Researcher: The target is a cupin domain protein annotated as an (S)-ureidoglycine aminohydrolase, and the binder is an antibody Fv.

Target sequence: MTTNAQSTPSFAVHIPDAELEAEPLDPAQIVSGAPVVTGKVLWESADGKQVRGIWQITPGVVTDTEANELFVVVSGRATIEVEGGAVIEVGPGDAAVLREGDRTTWTVHETLRKAYHISL

Starting design: VH: EVQLVESGGGLVQPGGSLRLSCATSGFTFEDYIMSWVRQPPGKALEWLGFIKSKALGETTEYSASVKGRFSISRDNSQSILYLQMNTLRAEDSATYYCARNDLDNYQPVYWGQGTSVTVSS VL: DIVMTQSPSSLAVSAGEKVTMSCKSSQSMLSSFYSIKYLAWYQQKPGQSPKLLIYWAHRRDSGVPDRFTGSGSGTDFTLTINGVQAEDLAVYYCKQDYGGRTFGGGTKLELK

This is the structural model for those sequences.
Amino acid sequence: MTTNAQSTPSFAVHIPDAELEAEPLDPAQIVSGAPVVTGKVLWESADGKQVRGIWQITPGVVTDTEANELFVVVSGRATIEVEGGAVIEVGPGDAAVLREGDRTTWTVHETLRKAYHISL
Amino acid sequence: EVQLVESGGGLVQPGGSLRLSCATSGFTFEDYIMSWVRQPPGKALEWLGFIKSKALGETTEYSASVKGRFSISRDNSQSILYLQMNTLRAEDSATYYCARNDLDNYQPVYWGQGTSVTVSS
Amino acid sequence: DIVMTQSPSSLAVSAGEKVTMSCKSSQSMLSSFYSIKYLAWYQQKPGQSPKLLIYWAHRRDSGVPDRFTGSGSGTDFTLTINGVQAEDLAVYYCKQDYGGRTFGGGTKLELK
């Protein structure tokens, strides 16, 4: 079921069972491997500057420049290196906060599925 | 100051080959993704491909329109970006720009002035 | 590849006027947020190479005047110039990086 707009009713999703759609991964972001990204948007703000959803990536090494994000890992494991900052290990049950402008390198050890909120 | 200067354009027959150069200065060349973009006379810009930085393995990506015919390389010791164009066609006639991609947003931000390629019998 | 359609193809305005131009993609870019992340605007003045104006659909590149504003999401994006100046005469291109990398056909801005 697709949900949009400001009047969307409250709902719940069982994340492990969610069917995800293919998402592009810019080849410029791939350091090694053949990671595949999939996701499902659960909600987005009327102005399109905030999004909540489910995201999954298979093993590989990728870079990114982050937006403000809170995420919770449901399954899988990764190491996230923040340039000039922390090295963050995440696995099931962990929450992580990424700040806009963080230049990150994700080493995905096991296919990682997360729930997230991102804002611009 | 950041400078990018393309050279090597000219008139070439269909089926021919041409190598373009992009001489760069004013930045640490090996740290940047570098791109090629072209523009046929009076028409829109067309992205052709890029080559990754030294740290990211200098691998390349190409648009479908040129994959298999064009190749991008870099000489980090001389700070020069190259575009080898093979099996040229009339539709490859364009101004060719090199550009340096931004480290944060990955967009081509600093552009050269372009070099003209004409493919004609 | 995703086709980006810009409209109008050209327009003429007086200095000081507000200008709005459109960029539409041929396919949904998955989500409004990710469509924003993969959309940029470029300015190309006559005889010059392109210049990045806006990335992430809404963020001005360094040094770009406040009169330039990007908006929109999903398949529909807009560039607005609030108070056009003579130096804004150019062709404006949108570019998407979601599926391949493609520029729109451009909108030519002329001063009356």
């Amino acid at each position: 079921m697709t949900t949009n707009a400001q009047s969307t009713p409250s709902f719940a999703v069982h994340i492990p069972d969610a069917e995800l759609e293919a998402e592009p991964l810019d080849p410029a972001q791939i350091v090694s491997g053949a990671p595949v990204v999939t996701g499902k948007v659960l909600w987005e703000s009327a102005d399109g500057k905030q999004v909540r959803g489910i995201w999954q990536i298979t093993p590989g090494v990728v870079t990114d420049t982050e937006a403000n994000e809170l995420f919770v890992v449901v399954s899988g494991r990764a190491t996230i290196e923040v340039e000039g900052g922390a090295v963050i290990e995440v696995g099931p049950g962990d929450a992580a906060v990424l700040r806009e402008g963080d230049r990150t390198t994700w080493t995905v050890h096991e296919t990682l599925r997360k729930a997230y909120h991102i804002s611009l | 100051e950041v400078q990018l200067v393309e050279s090597g354009g000219g008139l070439v027959q269909p089926g021919g080959s041409l190598r373009l150069s992009c001489a760069t200065s004013g930045f640490t060349f090996e740290d940047y993704i570098m791109s090629w973009v072209r523009q046929p006379p009076g028409k829109a810009l067309e992205w052709l491909g890029f080559i990754k930085s030294k740290a990211l393995g200098e691998t390349t990506e190409y648009s479908a329109s040129v994959k298999g015919r064009f190749s991008i390389s870099r000489d980090n010791s001389q700070s020069i970006l190259y575009l080898q164009m093979n099996t040229l066609r009339a539709e490859d006639s364009a101004t060719y720009y090199c550009a340096r991609n931004d480290l944060d947003n990955y967009q081509p931000v600093y552009w050269g002035q372009g070099t003209s390629v004409t493919v004609s019998s | 590849d995703i086709v980006m359609t810009q409209s109008p193809s050209s327009l003429a305005v007086s200095a000081g006027e507000k200008v709005t131009m459109s960029c539409k993609s041929s396919q949904s870019m998955l989500s409004s947020f990710y469509s924003i992340k993969y959309l940029a605007w470029y300015q190309q003045k006559p005889g010059q190479s392109p210049k990045l104006l806006i990335y992430w659909a809404h963020r001005r590149d360094s040094g770009v005047p406040d009169r330039f504003t990007g908006s929109g999401s999903g398949t529909d994006f807009t560039l607005t110039i609030n108070g056009v100046q003579a130096e804004d005469l150019a062709v404006y291109y949108c570019k998407q990086d979601y599926g391949g990398r493609t520029f729109g056909g451009g909108t030519k801005l002329e001063l009356k």

Where does it sit?

Modeller: It covers the stretch from Glu23 to Val31, a hydrophobic patch around Val51, Ile118 and Leu120, and acidic residues including Glu44 and Asp64. H: and L: mark the antibody's heavy and light chains, each numbered sequentially; unprefixed residues are the target's. All structures and binding effects here are computed, not measured.

Researcher: What does L:aspartate 97 to asparagine do?

Modeller: It is predicted to bind better, and is kept. This CDR-L3 position goes from no stable contact to brushing Asp26, while H:Leu103 gains packing on Arg103. Removing a negative charge near Asp26 probably helps.

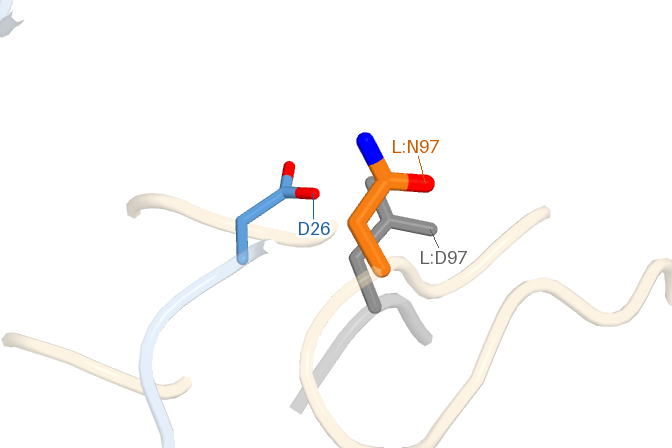
L:aspartate 97 to asparagine near Asp26, with the old side chain gray, the new orange and target residues blue. These views use one predicted model apiece and draw its polar contacts as dashes; the text goes by what most predictions agree on, which may be fewer bonds.

Researcher: On that background, L:serine 31 to proline?

Modeller: This change is expected to enhance affinity, so it stays. The CDR-L1 serine only grazes Val41, Glu44 and Val51. Proline rests against Glu23 and Val41, though L:Leu30 leaves Glu23. Its ring may both fill space and steady the loop.

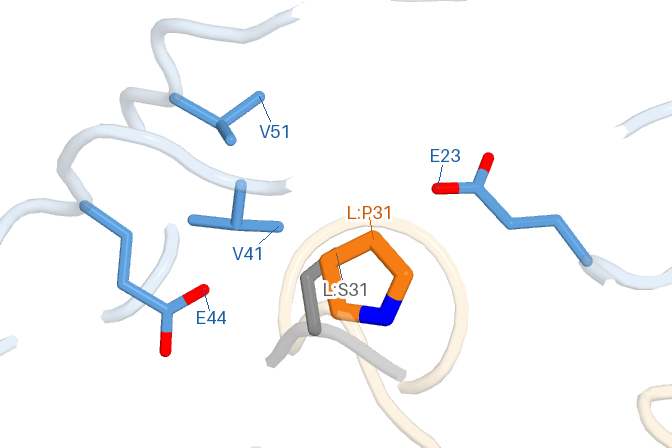
L:serine 31 to proline, with Glu23, Val41, Glu44 and Val51.

Researcher: And L:arginine 101 to tyrosine?

Modeller: That design is predicted to bind far worse. Tyrosine packs and hydrogen bonds with Asp26, but gives up arginine's salt bridge to it. A neutral partner seems a poor substitute.

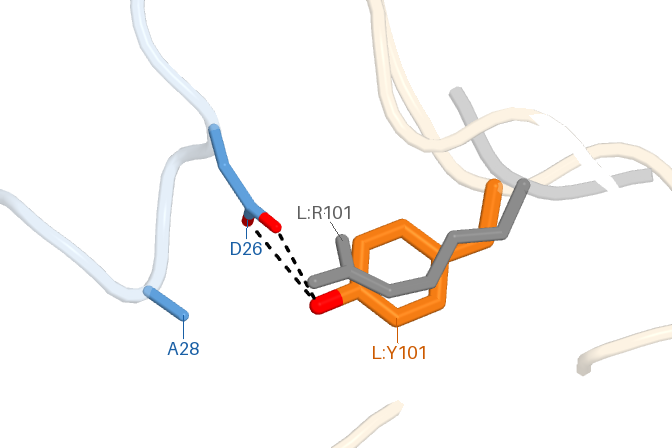
L:arginine 101 to tyrosine, with Asp26 and Ala28.

Researcher: What about H:leucine 56 to arginine with L:isoleucine 36 to arginine?

Modeller: Together they are expected to reduce affinity sharply. H:Arg56 trades packing on Val31 for hydrogen bonds to Thr63 and the Ala28 backbone. L:Arg36 abandons Gly48, Lys49 and Leu120 for the backbone of Thr65 and Glu66. The antibody shifts, and L:Phe33 loses the hydrophobic patch.

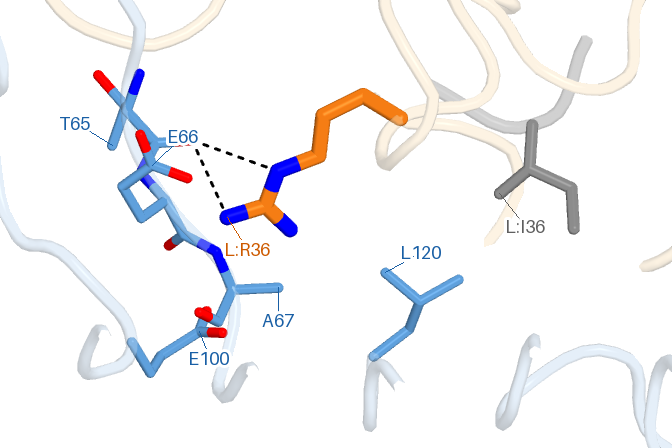
L:isoleucine 36 to arginine near Thr65, Glu66 and Leu120, with the old binder overlaid on the new pose.

Researcher: And L:isoleucine 36 to arginine alone?

Modeller: It is predicted to bind worse than the best design so far. Arginine again turns to the Thr65 backbone, the pose moves, and L:Phe33 leaves Val51. Isoleucine's nonpolar packing apparently helps seat CDR-L1.

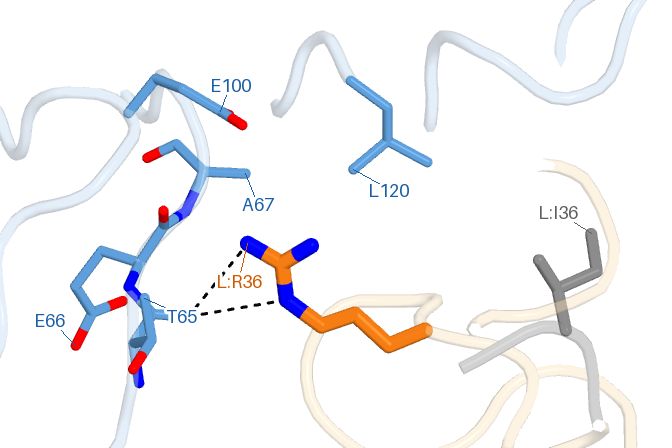
L:isoleucine 36 to arginine near Thr65 and Leu120, with the old binder overlaid on the new pose.

Researcher: How does L:arginine 59 to lysine fare?

Modeller: It is expected to reduce affinity. Either CDR-L2 side chain forms a salt bridge with Glu100, so the contacts leave this unexplained.

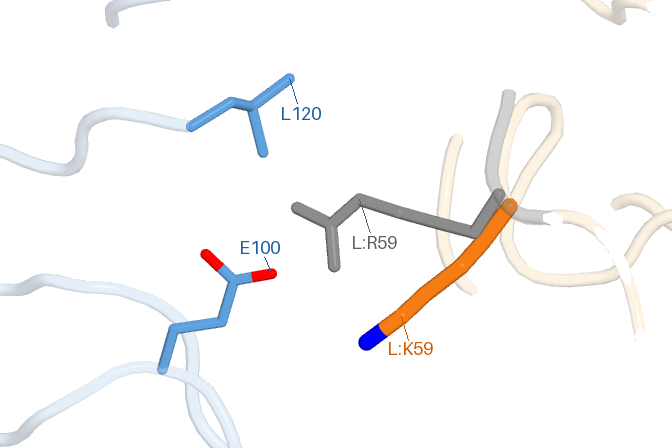
L:arginine 59 to lysine, with Glu100 and Leu120.

Researcher: Take L:tyrosine 34 to leucine with L:histidine 58 to phenylalanine.

Modeller: The pair is predicted to bind better, and both carry forward. Leucine gives up hydrogen bonds to Glu23 and Trp55 but still packs on Glu23 and Pro24. Phenylalanine keeps histidine's contact with Lys49 and adds Leu120. More nonpolar contact may help, though neither change can be credited separately.

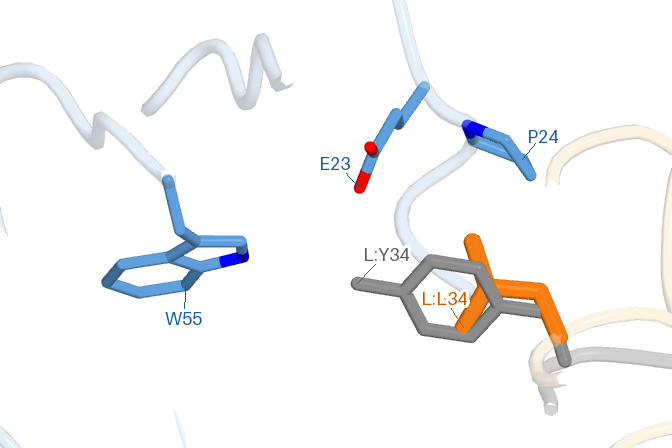
L:tyrosine 34 to leucine, with Glu23, Pro24 and Trp55.

Researcher: What happens with L:lysine 37 to glutamate?

Modeller: A large reduction in affinity is expected. The salt bridge to Asp64 disappears, and glutamate lands near Glu44, where like charges presumably repel. The pose shifts, and L:Pro31 loses Glu23 and Val41.

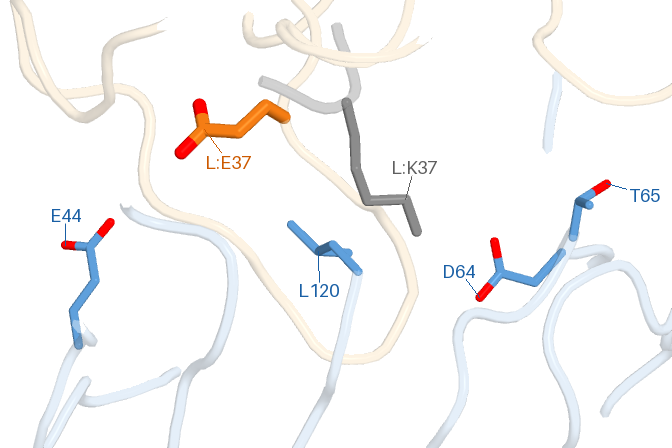
L:lysine 37 to glutamate, with Glu44 and Asp64.

Researcher: And L:serine 32 to glycine?

Modeller: The design is predicted to bind much worse. Serine has only a faint contact with Glu44 here; glycine skims Glu23, Trp55, Tyr116 and Ile118 in a shifted pose. L:Pro31 loses its packing and L:Phe33 leaves Val51, perhaps because glycine loosens the loop.

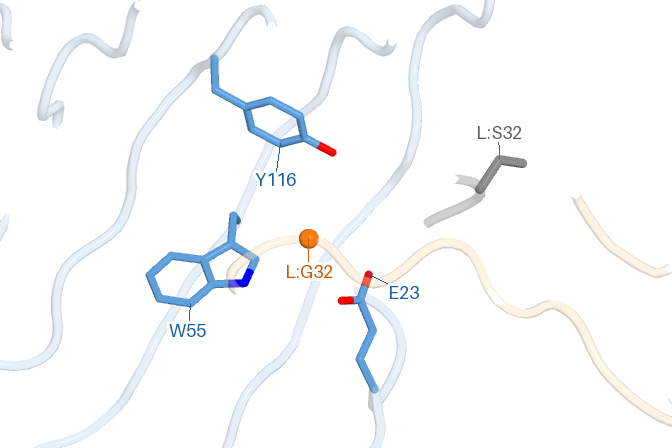
L:serine 32 to glycine near Glu23, Trp55 and Tyr116, with the old binder overlaid on the new pose.

Researcher: What about L:arginine 101 to valine?

Modeller: This is expected to reduce affinity greatly. Valine makes no lasting contact, and a new hydrogen bond from L:Asn97 to Asp26 apparently cannot replace the salt bridge.

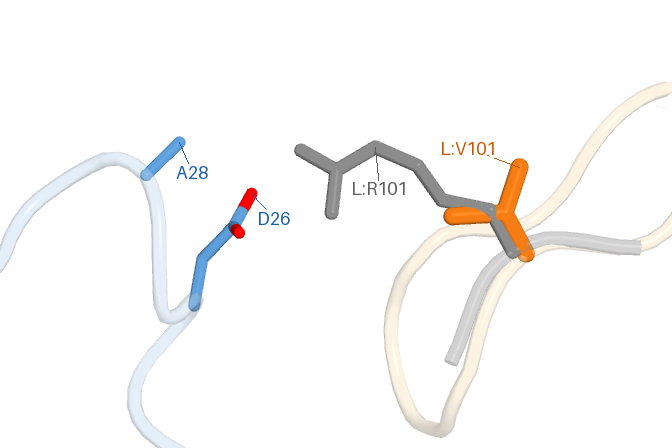
L:arginine 101 to valine, with Asp26 and Ala28.

Researcher: Suppose H:lysine 52 to valine accompanies L:arginine 101 to proline.

Modeller: That combination is predicted to bind far worse. Valine touches Ala28 but cannot supply lysine's hydrogen bonds to the Pro27 and Ile30 backbone, and proline forfeits the Asp26 salt bridge. Either loss could contribute.

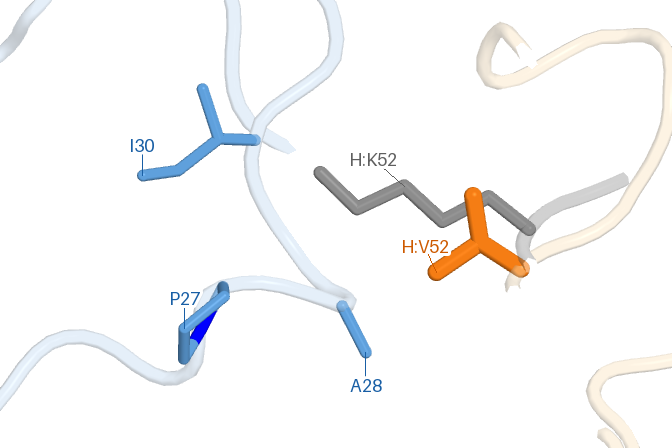
H:lysine 52 to valine, with Pro27, Ala28 and Ile30.

Researcher: And H:aspartate 104 to serine with L:arginine 59 to glycine?

Modeller: Predicted affinity is about unchanged, and neither is adopted. Serine keeps the backbone hydrogen bond to Thr65 and packs on Arg103, but the salt bridges to Arg103 and Glu100 both go. They may be dispensable, unless the changes offset each other.

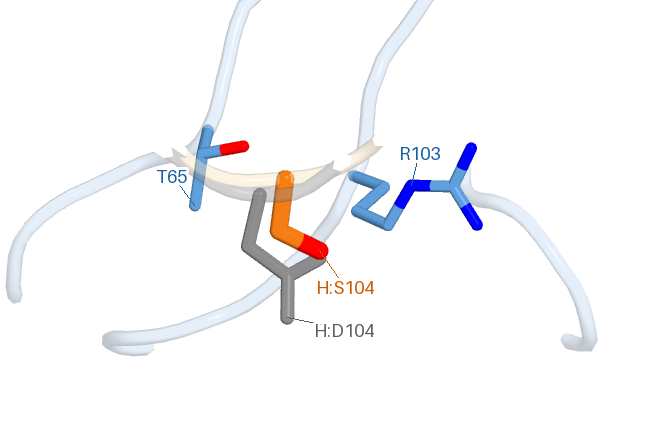
H:aspartate 104 to serine, with Thr65 and Arg103.

Researcher: How about L:leucine 34 to phenylalanine?

Modeller: Phenylalanine is expected to reduce affinity. It leaves Glu23 and Pro24 for Tyr116 and Ile118, while L:Tyr38 loses Asp26 and Gln29. Staying against Glu23 and Pro24, as leucine and tyrosine do, seems preferable.

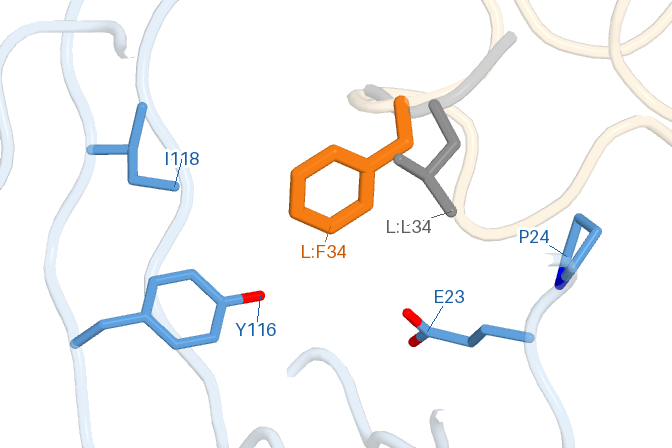
L:leucine 34 to phenylalanine, with Glu23, Pro24, Tyr116 and Ile118.

Researcher: What of H:tyrosine 106 to arginine with L:leucine 34 to glutamate?

Modeller: This design is predicted to bind worse. The CDR-H3 arginine gains a salt bridge to Asp26 but loses tyrosine's hydrogen bond to Thr63. Glutamate replaces leucine's packing with a like charge beside Glu23. Either could be responsible.

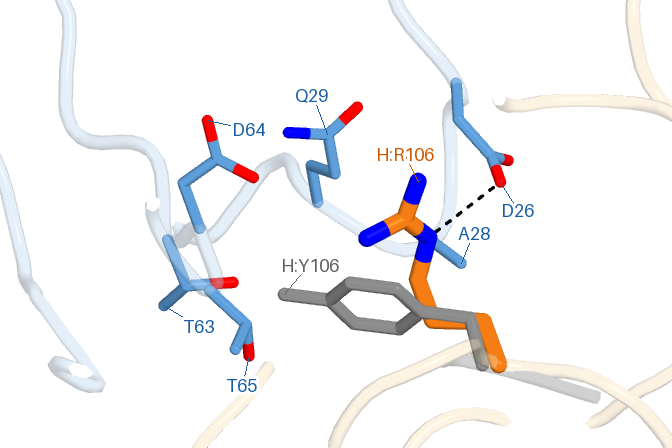
H:tyrosine 106 to arginine, with Asp26, Ala28, Gln29 and Thr63.

Researcher: And H:leucine 56 to arginine with L:arginine 59 to lysine?

Modeller: These are expected to enhance affinity, and both join the best design so far. H:Arg56 keeps leucine's Val31 contact and adds hydrogen bonds to Thr63 and the Ala28 backbone, while L:Lys59 preserves the Glu100 salt bridge. Since lysine alone fares worse on an earlier background, H:Arg56 is the likelier contributor, but no design isolates it.

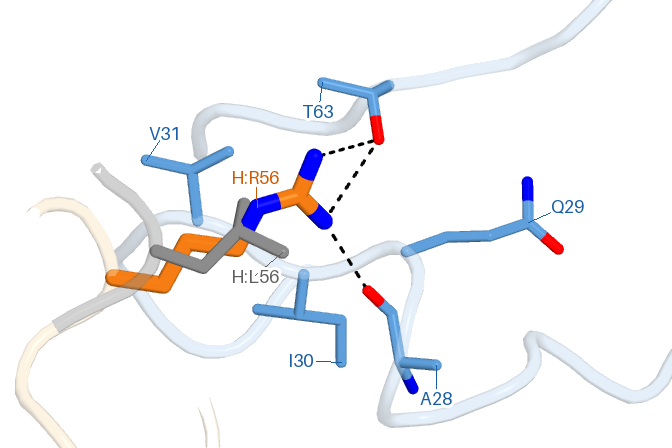
H:leucine 56 to arginine, with Ala28, Val31 and Thr63.

Researcher: What about L:proline 31 to alanine with L:phenylalanine 58 to threonine?

Modeller: The result is predicted to bind much worse. Alanine keeps Glu23 but loses Val41, and threonine reaches neither Lys49 nor Leu120. Both smaller side chains give up packing, which probably explains the drop.

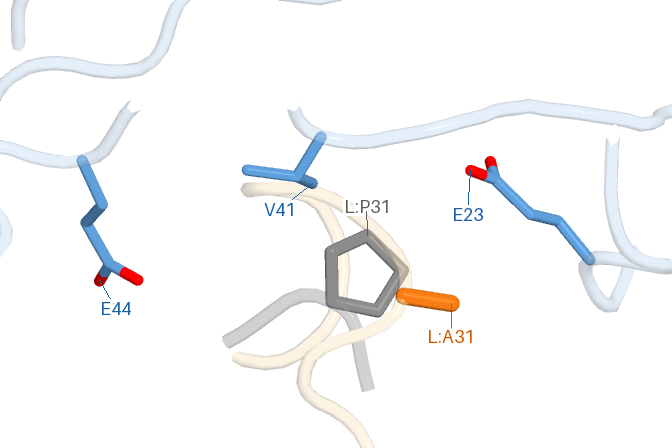
L:proline 31 to alanine, with Glu23, Val41 and Glu44.

Researcher: And H:phenylalanine 50 to arginine with H:tyrosine 106 to methionine?

Modeller: They are expected to reduce affinity substantially. Arginine only grazes Pro27 and Ala28, where phenylalanine packs, and methionine loses tyrosine's hold on Ala28, Gln29 and Thr63. The pose shifts and H:Arg56 loses its hydrogen bonds. The rings may jointly brace this region.

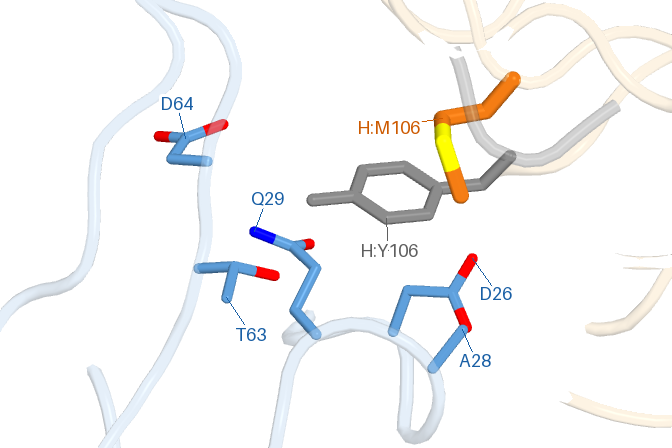
H:tyrosine 106 to methionine, with Ala28, Gln29 and Thr63.

Researcher: Which design is best overall?

Modeller: The one carrying H:Arg56, L:Pro31, L:Leu34, L:Phe58, L:Lys59 and L:Asn97. It is predicted to bind far better than the start, with a confidently modelled interface.

Its sequence: VH: EVQLVESGGGLVQPGGSLRLSCATSGFTFEDYIMSWVRQPPGKALEWLGFIKSKARGETTEYSASVKGRFSISRDNSQSILYLQMNTLRAEDSATYYCARNDLDNYQPVYWGQGTSVTVSS VL: DIVMTQSPSSLAVSAGEKVTMSCKSSQSMLPSFLSIKYLAWYQQKPGQSPKLLIYWAFKRDSGVPDRFTGSGSGTDFTLTINGVQAEDLAVYYCKQNYGGRTFGGGTKLELK

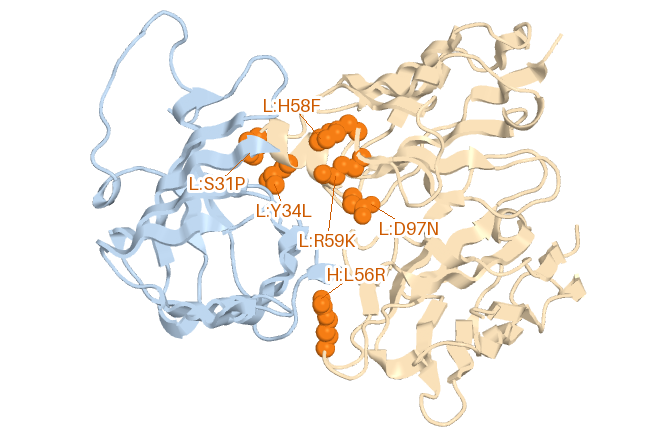
The final complex, with the target pale blue, the binder pale orange and changed side chains as orange spheres.

Researcher: What does this target want from a binder?

Modeller: The predictions favor positive charges facing Asp26 and Asp64, supplied by L:Arg101 and L:Lys37, and neutral L:Asn97 near Asp26. They favor nonpolar packing from L:Pro31 on Val41, L:Leu34 on Pro24, and L:Phe33, L:Ile36 and L:Phe58 around the hydrophobic patch. Evidence from paired changes also supports aromatic H:Phe50 and H:Tyr106 around Ala28, with long hydrogen bond donors, H:Lys52 and H:Arg56, reaching the nearby backbone.

They argue against acidic side chains near Glu23 or Glu44, glycine replacing L:Ser32, phenylalanine replacing L:Leu34, and arginine replacing L:Ile36. Even on this acidic surface, a new positive charge can lower predicted affinity when it displaces nonpolar packing.